The starting design is a 74-residue minibinder with three helices, set against the transcription elongation factor GreA/GreB N-terminal domain-containing protein from Acidobacteriota.

Target sequence: MATHDKSRGMKSAYELALERLDAQGIERPHEERFSEETKRALAEARKLTESKLAELEILHRDRMQRLEDPAKRDEQDEFYRLEKERIVREGDAAVARLRDGG

Starting binder: SEEERRRIRARLERQAERVIRIARSNPGLSPQLRVIADIIEEQYRELMRSEEVTEEDLDDFEELRDYFLARASS

The two are predicted to dock like this:
Amino acid sequence: MATHDKSRGMKSAYELALERLDAQGIERPHEERFSEETKRALAEARKLTESKLAELEILHRDRMQRLEDPAKRDEQDEFYRLEKERIVREGDAAVARLRDGG
Amino acid sequence: SEEERRRIRARLERQAERVIRIARSNPGLSPQLRVIADIIEEQYRELMRSEEVTEEDLDDFEELRDYFLARASS
Repeated sequence: MATHDKSRGMKSAYELALERLDAQGIERPHEERFSEETKRALAEARKLTESKLAELEILHRDRMQRLEDPAKRDEQDEFYRLEKERIVREGDAAVARLRDGG
Repeated sequence: SEEERRRIRARLERQAERVIRIARSNPGLSPQLRVIADIIEEQYRELMRSEEVTEEDLDDFEELRDYFLARASS
């Protein structure tokens, strides 16, 4: 890429992908764009997921600072890992529902 | 702040890892989607090297990721 990200006609990652498809002789995909309302809802759903992850991390750090027993610390690490996965999975499901229109 | 930067990096890593996992485990992925997955991975690496990741950068990355996910399941 010869230009920086803030060039006149800022290229989105999607536009970069289309250019690469053209360069490789691969047919561009059928264009399906989300409405601005849907894009906004998707962004809000992702922000909610990140907020939950940030709260979980704060709580995890606080607990780990107070736990001395190695076995209890291992249990807390495992809980954190599993809870992170659950929050991400729930957020992904919410995003999928928004993409599918319900 | 350093906390915000760390959270952004974790967010990007999680999102890119999911795309990579799907691309590796789905033998029926179209050539278009394979190129899109490659771009997502490249954009992830570029953003990880950046000192500043703006909200616009994140929105742009996540829109392409959402595009990929919507189509990789079909």

All structures and binding outcomes here are computer predictions, not measurements.

Helix 1 lays charged side chains along target Glu50, Glu57 and Arg61. Helix 2 covers a largely nonpolar stretch around target Ala17 and Leu21, while helix 3 reaches from target Ala13 and Tyr14 to target Arg46. Each candidate is made from, and compared with, the best design so far. Residues belong to the binder unless marked as the target's.

## Candidate 1: positions 31 and 39

Isoleucine in place of Pro31 and glutamine in place of Ile39 are expected to hurt badly. On helix 2, Pro31 rests on target Ile26, and Ile39 on target Ala13, Ala17 and Arg20. The candidate has no reliable placement. Burying a polar amide against alanines may be costly, but either swap could be responsible.

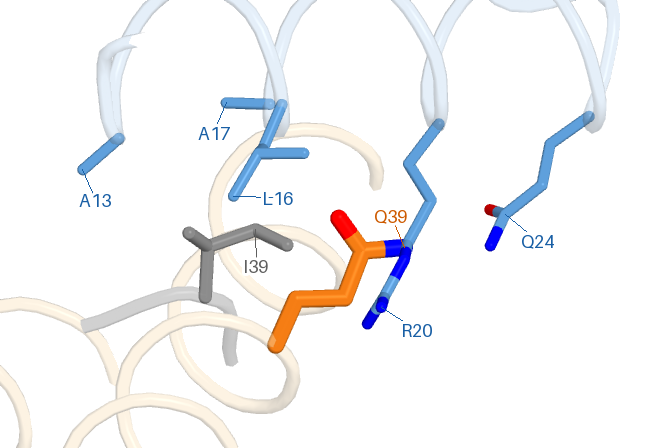
Glutamine in place of Ile39, overlaid on the earlier pose near target Ala13, Ala17 and Arg20, with the old side chain gray, the new orange and target residues blue. Only one of the repeated predictions is pictured each time, with dashes for its possible hydrogen bonds; some don't hold up in repeat predictions, and the text doesn't count them.

## Candidate 2: positions 11, 39 and 55

Asparagine in place of Arg11, tyrosine in place of Ile39 and aspartate in place of Glu55 are expected to hurt severely. Originally, Arg11 meets target Glu50, and Glu55 pairs with target Lys47. No dependable pose remains. Tyrosine may be too bulky for position 39, though its effect is not isolated.

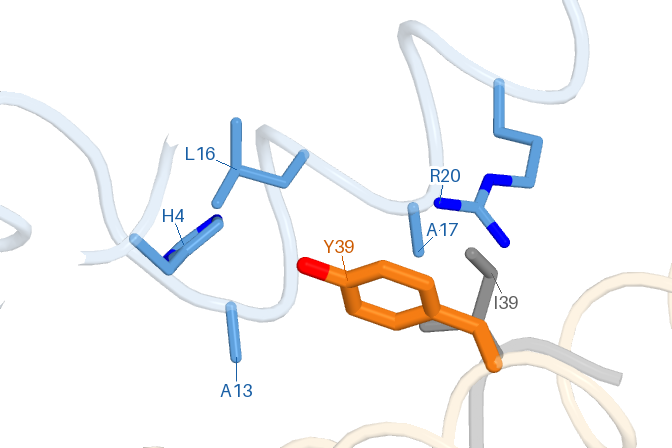
Tyrosine in place of Ile39, near target Ala13, Leu16, Ala17 and Arg20.

## Candidate 3: positions 32 and 69

Methionine in place of both Gln32 and Leu69 is expected to help, and both swaps are kept. On helix 2, Met32 still lies against target Leu21 and Pro29, but gives up target Ile26 and a hydrogen bond to the backbone of target Glu27. On helix 3, Met69 reaches target Arg99, where leucine has no lasting contact. Flexible, nonpolar methionine may fit one site better, or both.

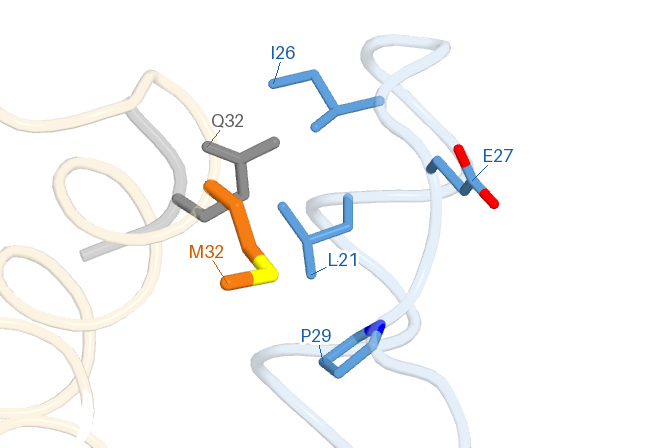
Methionine in place of Gln32, among target Leu21, Ile26, Glu27 and Pro29.

## Candidate 4: position 70

Histidine in place of Ala70 is expected to help and is carried forward. From this spot on helix 3, alanine only grazes target Phe34 and Arg99. Histidine settles against both and hydrogen-bonds to target Asp100. Its ring probably fills spare room while offering a polar partner.

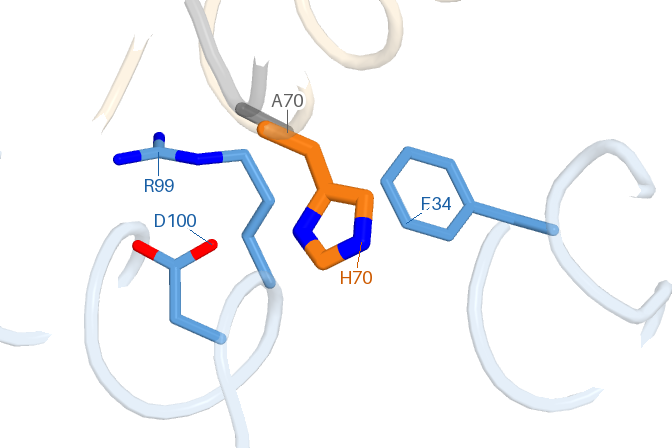
Histidine in place of Ala70, beside target Phe34, Arg99 and Asp100.

## Candidate 5: position 67

Aspartate in place of Tyr67 is expected to hurt greatly. This helix 3 tyrosine nestles among target Tyr14, Pro29 and Arg33 and hydrogen-bonds to the backbone of target Glu31. With aspartate, the binder cannot be placed confidently. A short, charged group presumably cannot replace the ring's broad packing.

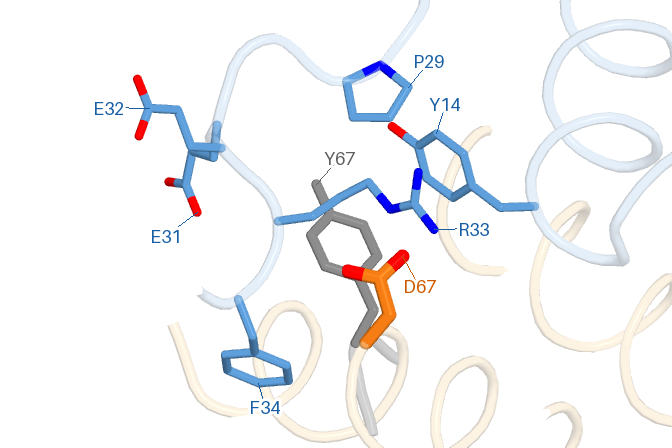
Aspartate in place of Tyr67, overlaid on the earlier pose near target Tyr14, Pro29, Glu31 and Arg33.

## Candidate 6: position 39

Valine in place of Ile39 is expected to help, and joins the best design so far. Isoleucine at this stage touches target Leu16, Ala17 and Arg20, and valine keeps the last two. Leu64 gains target Ala17, while Pro31 leaves target Ile26. A nonpolar side chain one carbon smaller may let helix 3 settle closer.

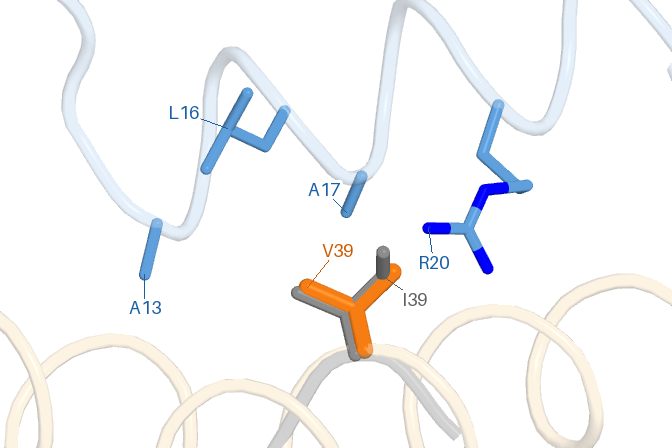
Valine in place of Ile39, facing target Ala13, Leu16, Ala17 and Arg20.

## Candidate 7: positions 64, 66 and 67

Alanine in place of Leu64, glutamine in place of Asp66 and phenylalanine in place of Tyr67 are expected to hurt badly. These swaps shrink the side chain covering target Ala13, Tyr14 and Ala17, neutralize a partner of target Arg46, and remove tyrosine's hydroxyl. No trustworthy pose emerges, and the three effects cannot be separated.

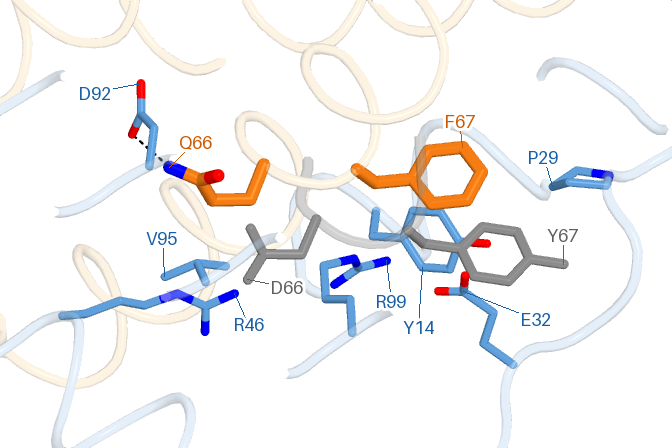
Phenylalanine in place of Tyr67 and glutamine in place of Asp66, near target Tyr14, Pro29, Arg46 and Arg99.

## Candidate 8: position 43

Little difference is expected from arginine in place of Gln43, so glutamine stays. It skims target Ala13 and Leu16 from helix 2, whereas arginine contacts target Ala13 and hydrogen-bonds to the backbone of target Lys11. Val39 gains target Leu16 but Leu64 loses target Ala17, so the changes may cancel.

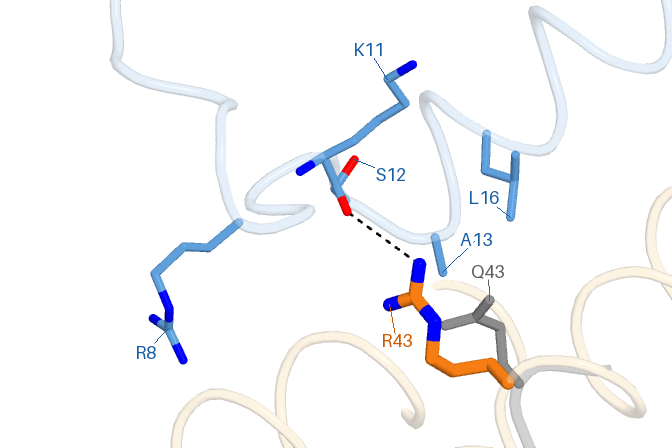
Arginine in place of Gln43, near target Lys11, Ala13 and Leu16.

## Candidate 9: positions 38, 64 and 65

Tryptophan in place of both Asp38 and Arg65, with tyrosine in place of Leu64, is expected to hurt severely. Trp38 leans on target Arg20, and Trp65 removes a positive charge near target Arg46 and Arg99. However, Tyr64 misses target Ala17, and the distant Arg7 loses its salt bridge to target Glu57. The combined bulk may shift the whole binder.

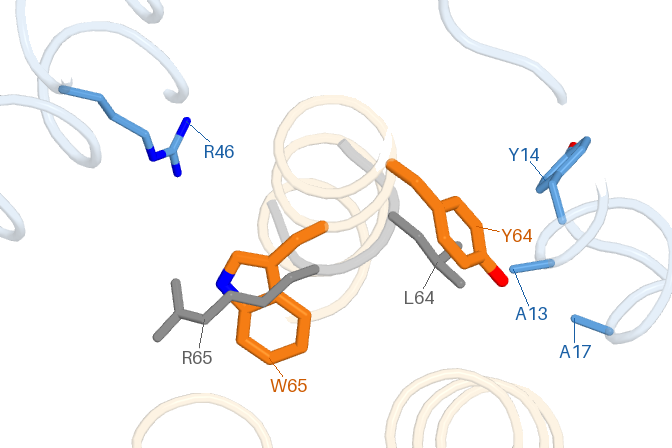
Tyrosine in place of Leu64 and tryptophan in place of Arg65, with target Ala13, Tyr14, Ala17 and Arg46.

## Candidate 10: position 73

In the binder's tail, aspartate in place of Ser73 is expected to hurt. Serine merely brushes target Asp100. Aspartate forms a salt bridge with target Arg99, but His70 loses its hold on target Arg99 and Asp100. The new charge pair seems to displace more useful contacts.

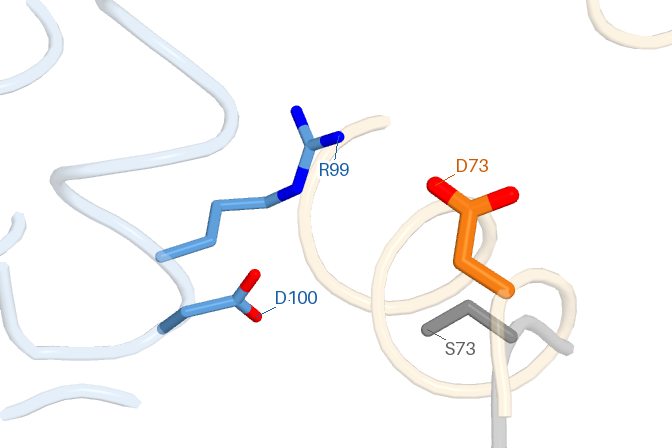
Aspartate in place of Ser73, beside target Arg99 and Asp100.

## Candidate 11: position 49

Alanine in place of Arg49 is expected to be roughly neutral and is not adopted. Neither residue keeps contact with the target from this helix 2 position, which probably explains the result.

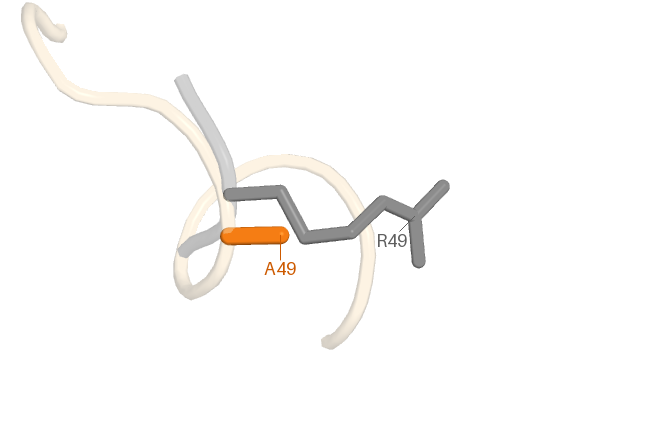
Alanine in place of Arg49, with no target residue near enough to draw.

## Candidate 12: position 70

Putting alanine back in place of His70 is expected to hurt. Packing against target Phe34 and Arg99 fades, and the hydrogen bond to target Asp100 disappears. Tyr67 also loses its bond to the backbone of target Glu31, suggesting that histidine steadies its neighbors.

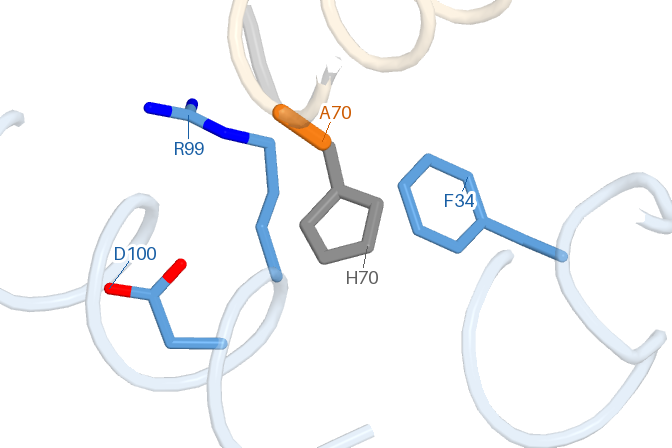
Alanine in place of His70, facing target Phe34, Arg99 and Asp100.

## Candidate 13: position 63

With aspartate in place of Glu63, no real change is expected, and glutamate remains. On helix 3, glutamate forms salt bridges with target Arg33 and Lys39. The shorter aspartate retains only the lysine, so the arginine pairing appears dispensable.

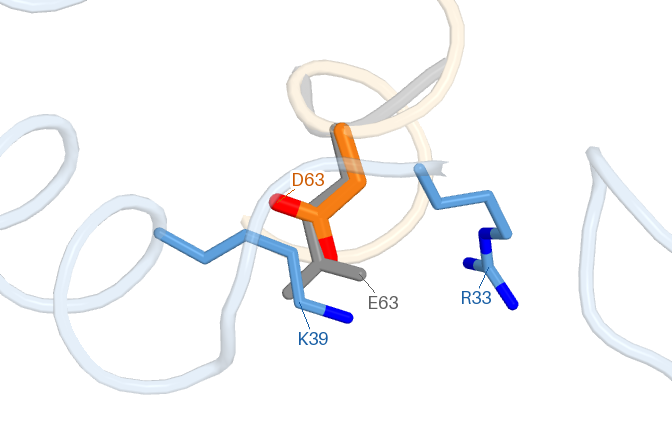
Aspartate in place of Glu63, near target Arg33 and Lys39.

## Candidate 14: positions 3, 39 and 69

Serine in place of Glu3, with glutamine in place of both Val39 and Met69, is expected to hurt greatly. Before the swaps, Glu3 pairs with target Arg61, Val39 covers target Ala17 and Arg20, and Met69 meets target Arg99. Afterward, the binder's position is uncertain. Glutamine at 39 is again a suspect, though again not tested alone.

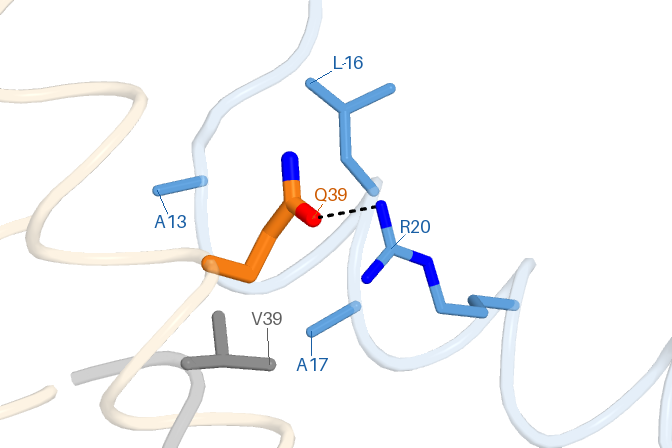
Glutamine in place of Val39, near target Ala13, Leu16, Ala17 and Arg20.

## Candidate 15: positions 4, 38 and 63

Arginine in place of Glu4, glutamate in place of Asp38 and aspartate in place of Glu63 are together expected to help, and all are kept. Arg4 newly grazes target Glu50, Glu38 brushes target Gln24 as well as Arg20, and Asp63 holds target Lys39. Arg7 takes over target Glu50 from Arg11 and Arg14 and adds target Leu53. Since Asp63 alone is neutral, the gain may come from the other swaps or the combination.

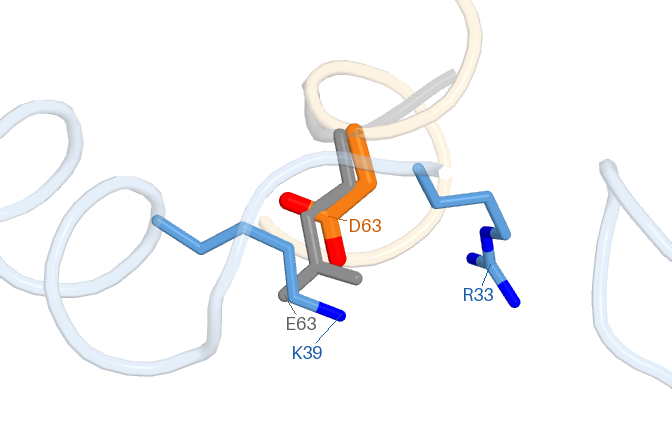
Aspartate in place of Glu63, with target Arg33 and Lys39.

## Candidate 16: position 35

Glutamate in place of Val35 is expected to hurt. Valine sits against target Arg20 and Leu21 from helix 2. Glutamate keeps both, adds target Gln24 and Ile26, and forms a salt bridge with that arginine, yet Arg7 loses target Glu50 and Leu53. That loss, or the cost of partly burying a charge, may outweigh the additions.

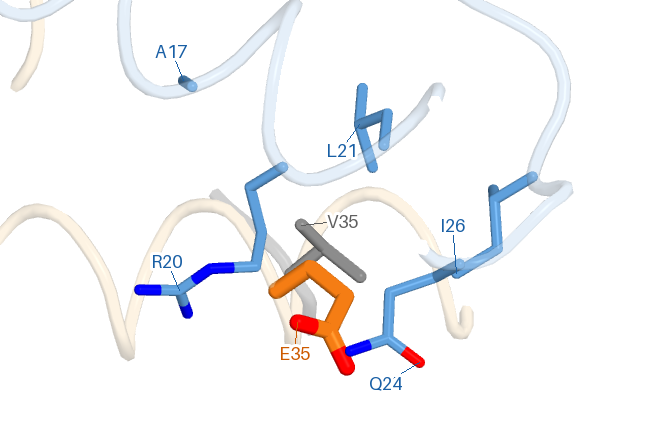
Glutamate in place of Val35, among target Arg20, Leu21, Gln24 and Ile26.

## Candidate 17: positions 49, 62 and 71

This candidate has alanine in place of Arg49, tyrosine in place of Glu62 and leucine in place of Arg71. It is expected to hurt. Tyr62 and Leu71 still touch target Arg46 and Glu31 respectively, but cannot form the former salt bridges. Because Ala49 is neutral earlier, these lost helix 3 pairings are a plausible cause.

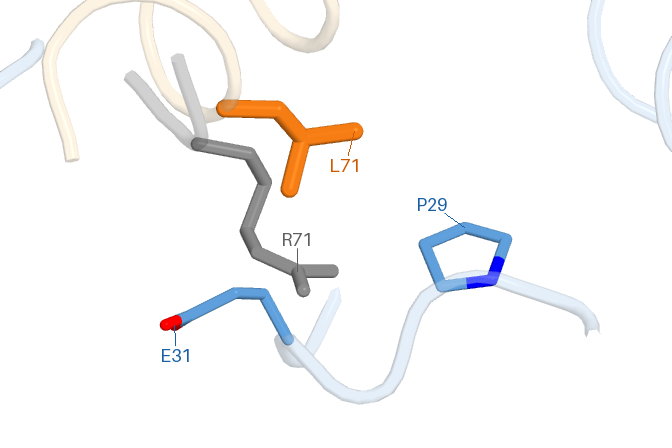
Leucine in place of Arg71, beside target Pro29 and Glu31.

## Candidate 18: positions 42, 57 and 73

Leucine in place of Glu42, glutamate in place of Asp57 and alanine in place of Ser73 are expected to help, and all carry forward. Leu42 gives up the salt bridge to target Arg20, which Glu38 takes over from one helical turn away. Glu57 and Ala73 make no lasting contact. Asp66 gains a salt bridge to target Arg99, while Leu64 loses target Ala17. The benefit may be indirect, and no single swap can claim it.

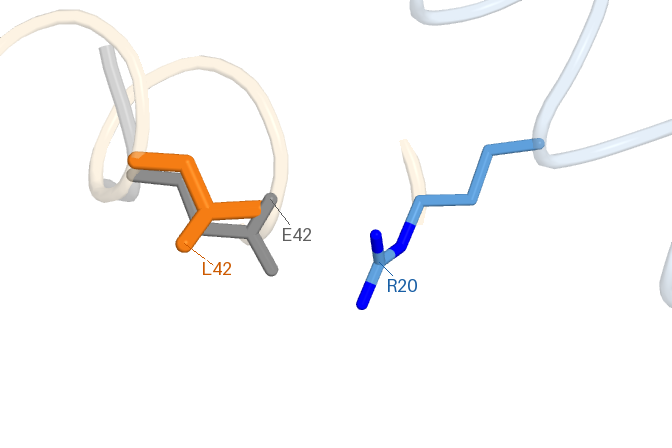
Leucine in place of Glu42, near target Arg20.

## Candidate 19: positions 4, 15 and 73

Glutamate in place of Arg4, arginine in place of Gln15 and serine in place of Ala73 are expected to hurt badly. Gln15 only skims target Arg46, whereas Arg15 brings a like charge close to it while pairing with target Asp92. Glu4 and Ser73 have no steady partners. Arg7 loses target Leu53 and its salt bridge to target Glu50, so the altered charges may unsettle helix 1.

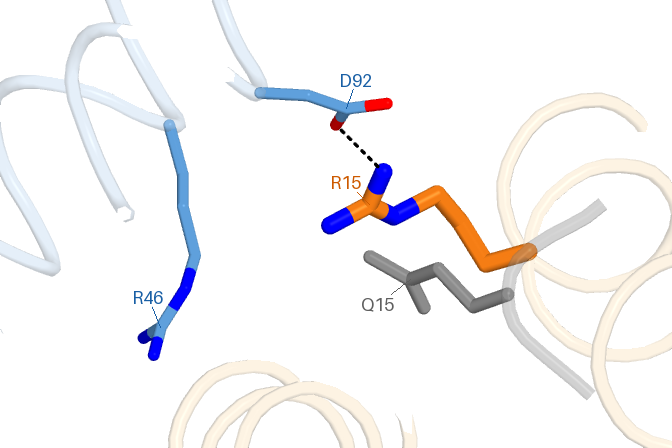
Arginine in place of Gln15, near target Arg46 and Asp92.

## What this target wants

Candidate 18 is the best overall, with a confidently modelled interface and far better predicted binding than the start. It carries Arg4, Met32, Glu38, Val39, Leu42, Glu57, Asp63, Met69, His70 and Ala73.

Final binder: SEERRRRIRARLERQAERVIRIARSNPGLSPMLRVIAEVIELQYRELMRSEEVTEEELDDFEDLRDYFMHRAAS

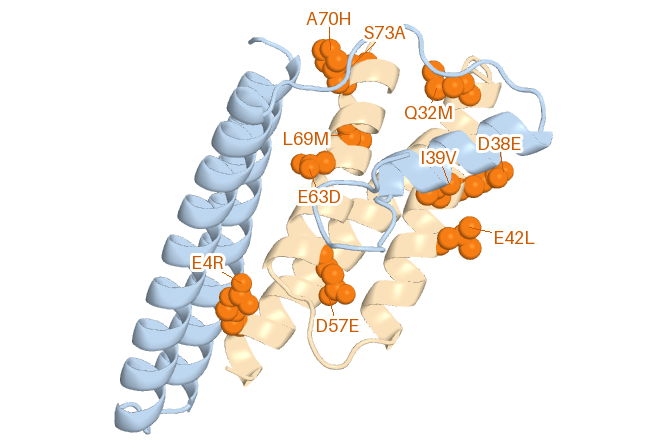
The final complex, with the target pale blue, the binder pale orange and side chains that differ from the start as orange spheres.

On helix 2, the predictions favor compact nonpolar side chains at 35 and 39, facing target Ala17, Arg20 and Leu21. On helix 3, they favor tyrosine at 67, against target Tyr14 and Pro29, and histidine at 70, against target Phe34, Arg99 and Asp100. Single swaps support these four choices. Support for leucine at 64 and methionine at 32 and 69 comes only from combined swaps.

Around this core, the favored design matches charges. Acids at 38, 62, 63 and 66 meet target Arg20, Arg46, Lys39 and Arg99, while Arg7 meets target Glu50 and Glu57, and Arg71 meets target Glu31.

The predictions argue against acids at 35, 67 and 73 and against shrinking His70. Less directly, they discourage polar or bulky residues at 39, resizing Leu64, and extra positive charge near target Arg46. They also caution against adding a salt bridge at the expense of existing packing.